# Teaching a Nanobody to Read a Charged Helical Surface

Some protein surfaces offer a binder no single obvious handle. This one scatters arginines and aspartates among leucines, valines and alanines, so a binder must cover greasy patches while answering charges of both signs. The target is a winged helix-turn-helix domain-containing protein from Streptomyces, belonging to a fold best known for binding DNA. The binder is a nanobody, a single antibody domain that usually makes contact through three loops, CDR1, CDR2 and CDR3.

Every structure and every effect on binding described here came from a prediction model, not a laboratory experiment. Whether any of these designs truly binds is unknown.

Target sequence: MRSDGLMRLLGRTRASVLTQVARHRTQTTSDVANATGITLPSASYQLGVLRDGGLVASRRAGQYVQHSLTALGHRLLDADTGDAIGFRRDTEALV

Starting binder sequence: EVQLVESGGGQVETGGSLRLSCQASGSDFEDLTMAWFRQRPGKEREFVATIYMVTRSKTYGSSVKGRFTISRDNAKSTVYLQMNSLKPEDTAVYYCYAKSVFESSWGQGTQVTVSS

Predicted complex (target, then binder):
């Protein structure tokens, strides 16, 4: 994967939202909107797409919805940033 | 754009230790997967170690596993490479590398020389 492959696949806004969700264990939709500089409806839409894709999980916490990264979301972000490093050539496990 | 400043290189005898540091700025450090590479004399740049942005898991090149340790301090926006049991073949310019979803950057490198 090229160094900007995930950004090109998702688009800048959606990639920014995904990265923001990764920063903390849980965040509200308002937290994500404020941090990424987009409107609340836009953040809600982007989080919905990421949830439908299995990258974000959402849970009701009182009157707020909290969002967190799924295991798949964790692996996708690490794979994107790790593949750009040329990882496969030199990462043999030594036991 | 992320900027990287390495430090801690120098000369050391075989069997010695050094700790390299790389301080990142210009981007949120928690969004960065951090890595070390090296270029030995006459050779291509090769992978040394990675610490991932999300899982914090670590991977190492086969020639350094068990001797080198990568770590990060998010409060100081710094990644470290602890190099133990150094050998003459570890002589190289060591480069810090940072990657986010949006960008990547290289440090300018720091020389490590391991003498017999």
């Amino acid at each position: 994967m090229r160094s900007d492959g995930l950004m090109r696949l998702l688009g800048r806004t959606r990639a920014s939202v995904l990265t923001q969700v990764a920063r903390h264990r849980t965040q509200t939709t308002s937290d994500v909107a404020n941090a990424t500089g987009i409107t609340l409806p836009s953040a809600s839409y982007q989080l919905g797409v990421l949830r439908d894709g299995g990258l974000v999980a959402s849970r009701r916490a009182g009157q707020y919805v909290q969002h967190s990264l799924t295991a798949l979301g964790h692996r996708l972000l690490d794979a994107d940033t790790g593949d750009a490093i040329g990882f496969r050539r030199d990462t043999e496990a030594l036991v | 754009e992320v900027q990287l400043v390495e430090s801690g290189g120098g000369q050391v005898e075989t069997g010695g230790s050094l700790r390299l540091s790389c301080q990142a700025s210009g981007s949120d450090f928690e969004d960065l997967t951090m890595a070390w590479f090296r270029q030995r004399p006459g050779k291509e740049r090769e992978f040394v170690a990675t610490i991932y942005m999300v899982t914090r898991s670590k991977t190492y090149g086969s020639s350094v596993k068990g001797r080198f340790t990568i770590s990060r301090d998010n409060a100081k926006s710094t990644v470290y490479l602890q190099m133990n049991s150094l050998k003459p073949e570890d002589t190289a310019v060591y480069y810090c590398y940072a990657k986010s979803v949006f960008e990547s950057s290289w440090g300018q490198g720091t020389q490590v020389t391991v003498s017999s």

Residues are numbered sequentially along each chain. At the outset, the model could not settle on one arrangement of the two proteins, so the first baseline had no dependable contacts.

## The binder's three loops

The first variant, D28N/D31A, changed two acids in CDR1, one to a neutral amide and the other to a bare methyl group. In summary, it was a predicted setback, and the baseline stayed. Neither design had a settled pose, so no contact explains the result.

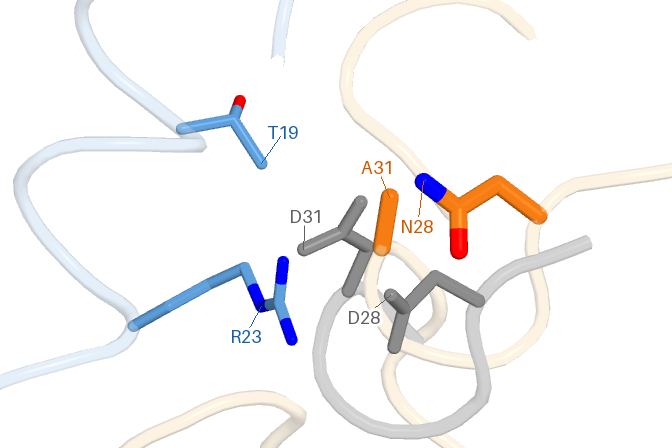
Close-up of D28N/D31A, with the old side chains gray, the new ones orange, and target residues Thr19 and Arg23 blue. Each close-up shows one of several predicted models, with close polar atoms joined by dashes; some don't hold up in repeat predictions, and the text doesn't count them.

V54D/T59G worked in CDR2, giving position 54 an acid for a greasy side chain and stripping position 59 to glycine. The variant was predicted to engage the target less strongly than the baseline, which was kept. With no reliable pose, the cause stayed open, though a charge replacing a greasy group is one plausible cost.

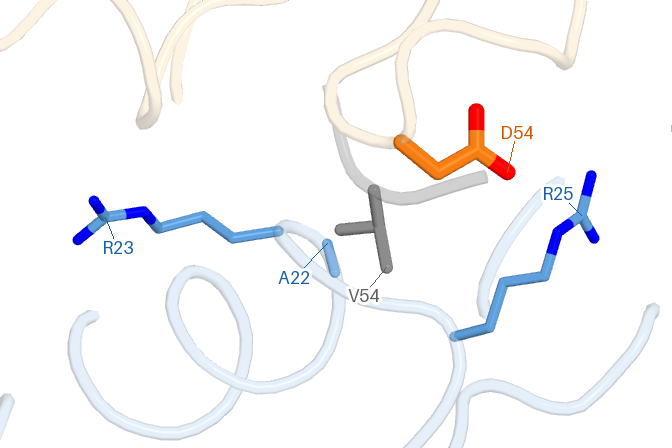
Close-up of V54D, with the old binder laid onto the new pose and target residues Ala22, Arg23 and Arg25 drawn.

V101T, in CDR3, kept the side chain's approximate size but exchanged a methyl group for a hydroxyl. Basically, this replacement pushed predicted binding downward, and the baseline was unchanged. The added polarity may have mattered, but the model again offered no trustworthy contacts to confirm it.

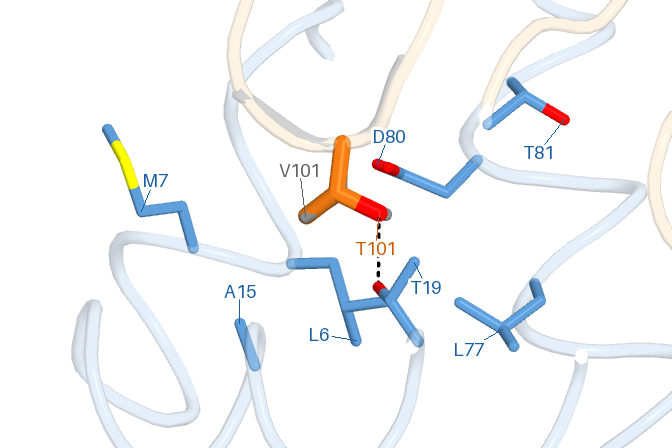
Close-up of V101T, with target residues including Leu6, Met7, Ala15 and Thr81 drawn.

S100V, next door in CDR3, exchanged a small hydroxyl-bearing side chain for a greasy, branched one. Scoring suggested poorer predicted binding, so the serine stayed. Losing the hydroxyl is a possible reason, but without a settled pose it is only a guess.

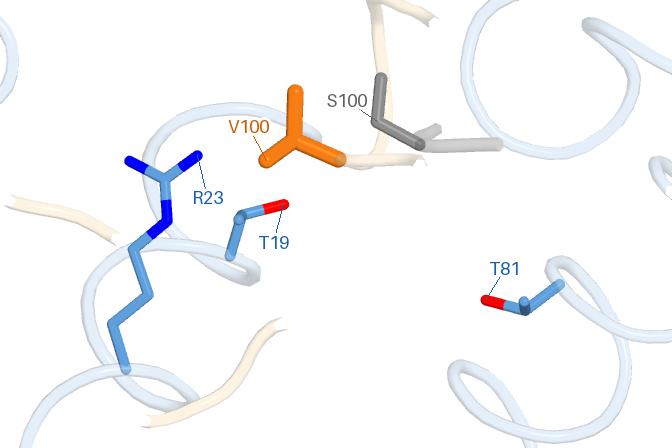
Close-up of S100V, with target residues Thr19, Arg23 and Thr81 drawn.

V54I/T55L returned to CDR2, lengthening one greasy side chain and turning its threonine neighbor into leucine. In the computational screen, the pair was predicted to weaken binding and was not carried forward. The hydroxyl lost at position 55 may have contributed, but the two replacements were not separated.

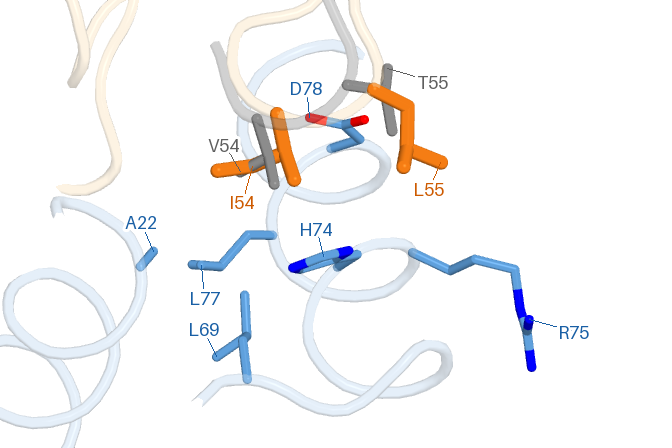
Close-up of V54I/T55L, with target residues including Ala22, His74, Leu77 and Asp78 drawn.

T33W placed a large aromatic ring in CDR1 where a small threonine had been. In summary, this was another predicted setback, and the baseline held. Sheer bulk is the simplest suspect, although neither design had a pose clear enough to show a clash.

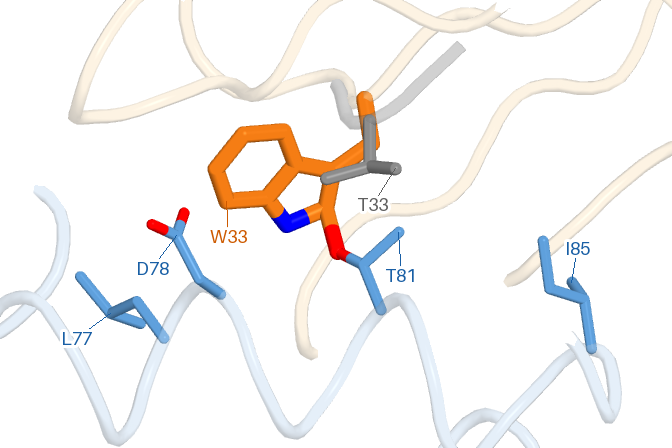
Close-up of T33W, with target residues Leu77, Asp78, Thr81 and Ile85 drawn.

## The first and second loops

D28V/Y52L replaced an acid in CDR1 with valine and an aromatic residue in CDR2 with leucine. The variant was predicted to engage the target more strongly than the baseline did, and it became the new baseline. The model now settled on a pose, with Val28 against the target's Arg23 and Leu52 against its Asp78. Compact greasy side chains may suit the nonpolar portions of those charged residues, but the credit belongs to the pair.

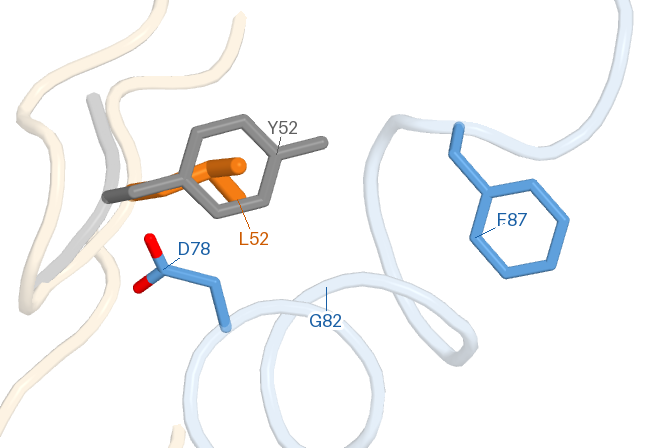
Close-up of Y52L, with target residues Asp78, Gly82 and Phe87 drawn.

T50D put an acid at the start of CDR2. Basically, it pushed predicted binding nowhere, and the baseline was retained. Thr50 had only grazed the target's Ile85, and Asp50 only grazed Gly82. Such slight contact on both sides probably explains why the change mattered so little.

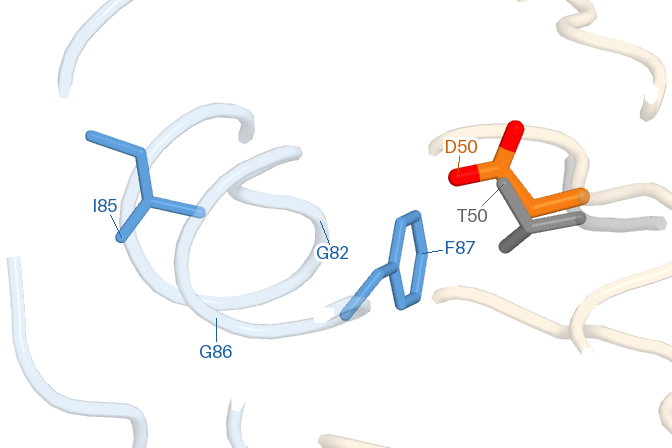
Close-up of T50D, with target residues Gly82, Ile85, Gly86 and Phe87 drawn.

## The third loop, with the second

Y97V/V101K/F102Y altered three CDR3 residues at once. Scoring suggested much poorer predicted binding, so none was kept. In the baseline, Tyr97 lay against the target's Ile85, Val101 against Leu6 and Met7, and Phe102 against Met7, Arg12, Ala15 and Ser16. The variant lost its dependable pose altogether. A charged lysine replacing greasy Val101 was probably costly, though the trio cannot be untangled.

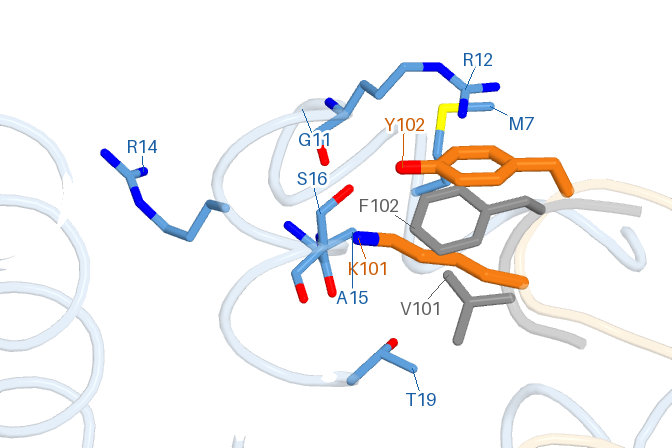
Close-up of V101K/F102Y, with the variant laid onto the earlier design's pose and target residues including Met7, Arg12, Ala15 and Ser16 drawn.

V54E/Y97H/V101I spanned CDR2 and CDR3. In the computational screen, it was predicted to weaken binding greatly, and the baseline stood. Val54 had nestled against the target's His74, Leu77 and Asp78, while its backbone hydrogen-bonded to Asp78. The variant kept no reliable pose. Glutamate so near Asp78 would set like charges against each other, a likely but unisolated cause.

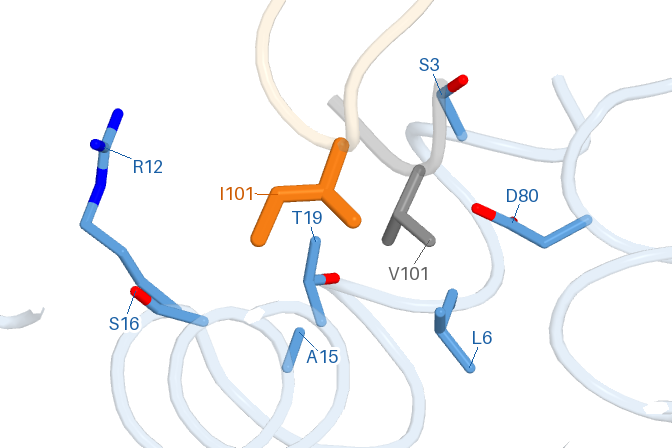
Close-up of V101I, with target residues including Leu6, Arg12, Ala15 and Ser16 drawn.

T55D/V101P/F102W again combined the two loops. In summary, it was a large predicted setback and was dropped. Thr55 had made hydrogen bonds to the target's Asp78 through both backbone and side chain, and had also packed against it; Val101 and Phe102 had covered the Leu6-to-Ser16 region. All of this dissolved into an unsettled pose. An acid facing Asp78 probably hurt, but the proline and the larger tryptophan ring may have too.

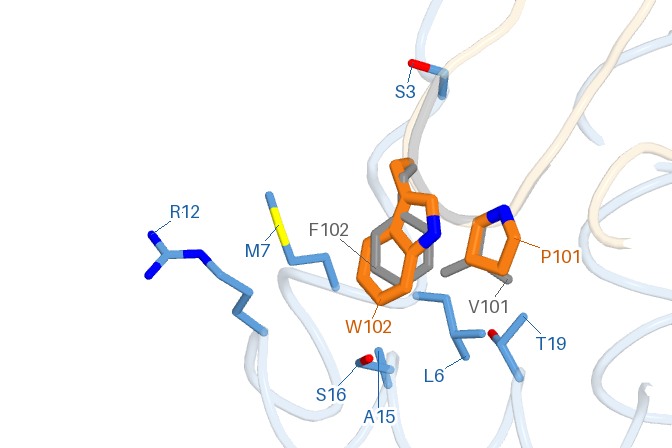
Close-up of V101P/F102W, with target residues including Leu6, Met7, Arg12 and Ala15 drawn.

## The second loop and its neighbors

T55S trimmed a single methyl group from CDR2. The variant was predicted to engage the target more strongly than the baseline did, and Ser55 was carried forward. It kept both the backbone and side-chain hydrogen bonds to the target's Asp78 but gave up threonine's packing there. Keeping the hydroxyl presumably preserved the key interaction; why the smaller residue did better, the contacts do not show.

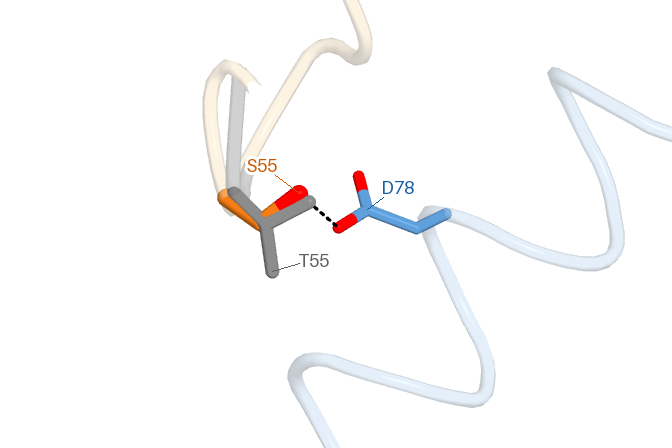
Close-up of T55S, with target residue Asp78 drawn.

E30S/L32Y/V54I changed two CDR1 residues and one in CDR2. Basically, the set pushed predicted binding sharply upward and became the new baseline. Ile54 kept Val54's contacts with the target's His74, Leu77 and Asp78, including the backbone hydrogen bond. Ser30 gained only a glancing touch on Arg23, where Glu30 had made no lasting contact, and position 32 had none before or after. Isoleucine's extra greasy bulk may have helped, but contacts this similar do not account for so large a gain.

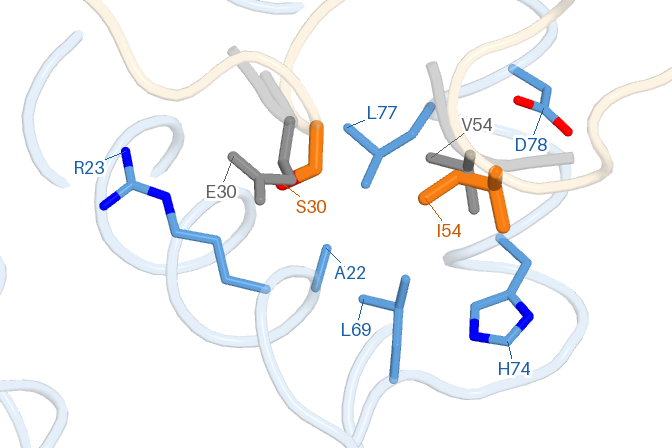
Close-up of V54I/E30S, with target residues including Arg23, His74, Leu77 and Asp78 drawn.

L52S/I54E made two CDR2 positions polar. Scoring suggested much poorer predicted binding, and the baseline was kept. Ser52 merely brushed the target's Asp78, and Glu54 lost its predecessor's packing and backbone hydrogen bond, leaving a faint touch on Ala22. The binder's Met53 and Ser55 also lost backbone hydrogen bonds to Asp78. Arg56 gained a salt bridge with Asp78 and packing on His74, apparently too little to compensate. Repulsion between Glu54 and Asp78 is a reasonable inference.

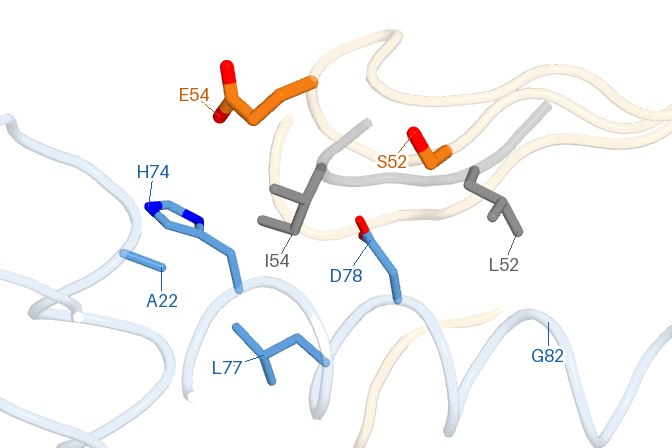
Close-up of I54E/L52S, with target residues including Ala22, His74, Leu77 and Asp78 drawn.

V28Q/L52R/S55R introduced an amide in CDR1 and two arginines in CDR2. In the computational screen, it was predicted to weaken binding greatly and was set aside. Arg52 did form a salt bridge with the target's Asp78, and Arg55 reached His74. Yet the whole pose shifted: Gln28 only grazed Arg23, Ala35 left Ile85, and Met53 lost both its packing on Leu77 and its backbone hydrogen bond to Asp78. Two bulky arginines probably disturbed a close fit, though the three changes came together.

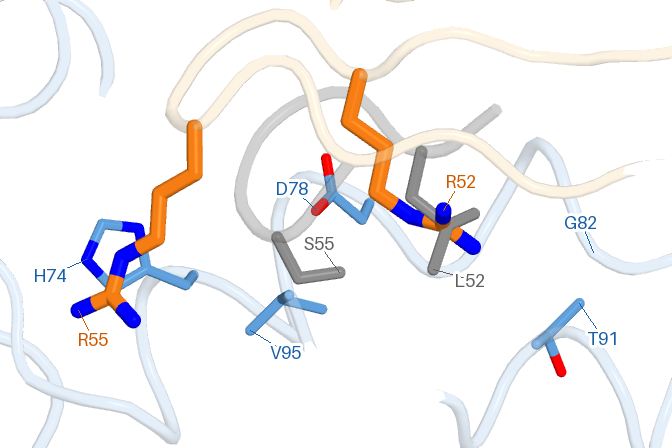
Close-up of L52R/S55R, with target residues including His74, Asp78 and Thr91 drawn.

## The third loop and the first

Y97F/S100K/S104A revisited CDR3. In summary, it was a large predicted setback, and the baseline remained. Tyr97 had packed on the target's Ile85, Ser100 had lightly touched Thr81, and Ser104 had made no lasting contact. The variant had no dependable pose. The long, charged lysine is one suspect and the lost tyrosine hydroxyl another; the set does not choose between them.

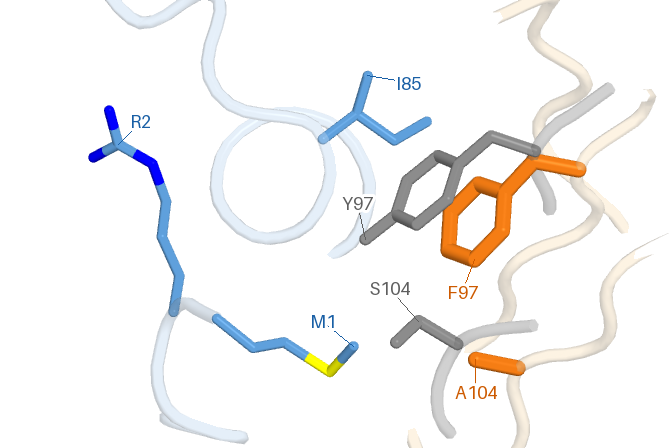
Close-up of Y97F/S104A, with target residues Met1, Arg2 and Ile85 drawn.

V28Q/K99R/F102H touched CDR1 and CDR3. The variant was predicted to engage the target less strongly than the baseline did, so it was not adopted. Gln28 still packed on the target's Arg23, and Arg99 kept its contacts with Thr81 and Ala84 while its side chain gained a hydrogen bond to the backbone of Ser3. His102 gained a hydrogen bond to Ser16 but lost Arg12. Histidine's smaller, more polar ring may fill this greasy spot less well than phenylalanine.

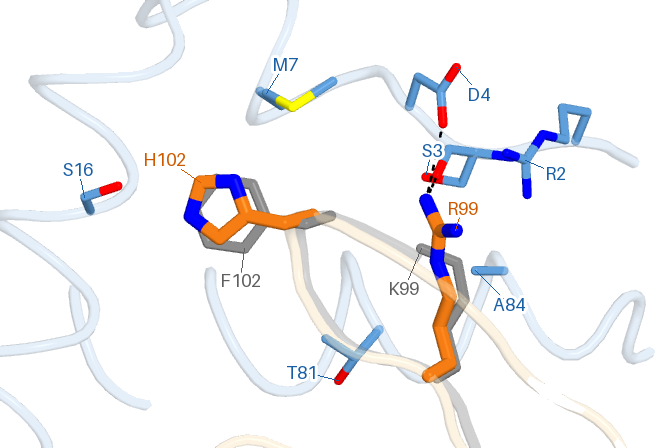
Close-up of F102H/K99R, with target residues including Ser3, Met7, Ser16 and Thr81 drawn.

D31S/S104N paired a CDR1 replacement with one in CDR3. Basically, it pushed predicted binding far downward, and the baseline was kept. Asp31 had packed on the target's Thr19 and formed a salt bridge with Arg23; Ser31 only skimmed both. Position 104 had no lasting contact either way. Losing the charge pairing is the likeliest explanation, though the pair was never split.

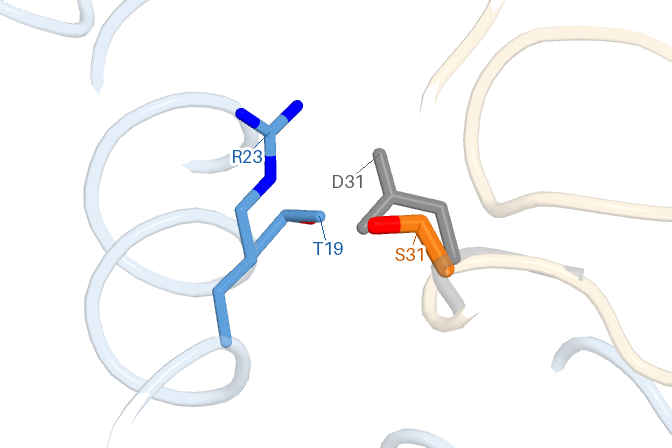
Close-up of D31S, with target residues Thr19 and Arg23 drawn.

S100A removed just the hydroxyl from Ser100 in CDR3. Scoring suggested poorer predicted binding, and the serine stayed. Both side chains only lightly touched the target's Thr81, so the contacts do not explain the loss.

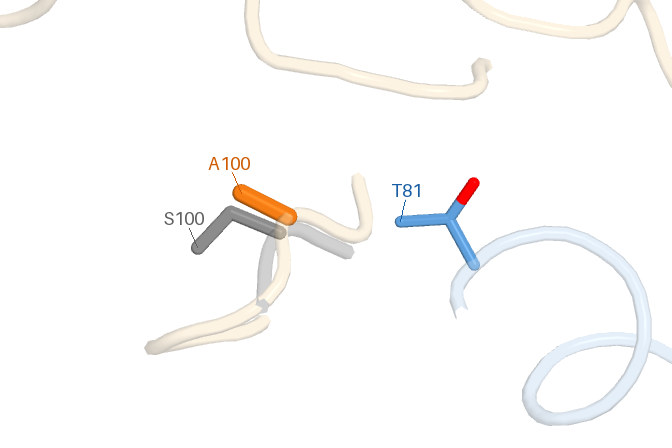
Close-up of S100A, with target residue Thr81 drawn.

## The assembled interface

The best design overall was the baseline established by E30S/L32Y/V54I, which also carried D28V, Y52L and T55S. It was predicted to bind far more strongly than the starting binder, through a confidently modelled interface.

Final binder sequence: EVQLVESGGGQVETGGSLRLSCQASGSVFSDYTMAWFRQRPGKEREFVATILMISRSKTYGSSVKGRFTISRDNAKSTVYLQMNSLKPEDTAVYYCYAKSVFESSWGQGTQVTVSS

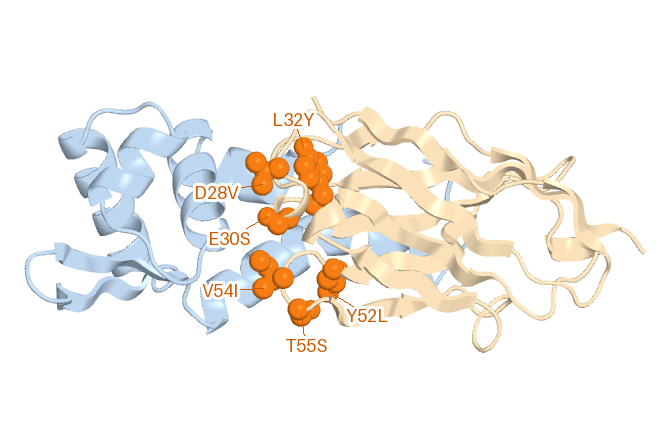
The whole final complex, with the target pale blue, the binder pale orange, and the side chains that differ from the start shown as orange spheres.

## What this target wants from a binder

The predictions favor a greasy center with a few well-placed polar partners. In CDR3, Phe102 covered the target's Met7, Arg12, Ala15 and Ser16, Val101 covered Leu6 and Met7, and Tyr97 lay on Ile85. Every replacement tried at these positions ranked worse, though only V101T was tested alone. Ser100 is also best left in place: alanine and valine each lost ground on their own, for reasons the contacts do not reveal.

In CDR2, Asp78 of the target is the anchor. The backbones of Met53, Ile54 and Ser55 all hydrogen-bonded to it, and position 55 favored a small side chain with a hydroxyl. Positions 52 and 54 favored greasy side chains. Acids at 54 or 55 appeared only in losing variants, as expected beside an aspartate, and arginines at 52 and 55 came with a displaced pose despite their attractive charge. Position 50 was more forgiving, since an acid there changed little.

In CDR1, the predictions favor keeping Asp31 to pair with the target's Arg23. Val28 packed on that same arginine, and glutamine there appeared only in losing groups. Thr33, which hydrogen-bonded to Thr81, should stay small, given the poor showing of tryptophan. Framework residues Phe37 and Phe47 added greasy contact around Ile85, but neither was varied.

Much of this evidence comes from grouped replacements, so single changes at positions 28, 31, 52, 54, 97 and 102 would be the most instructive next tests.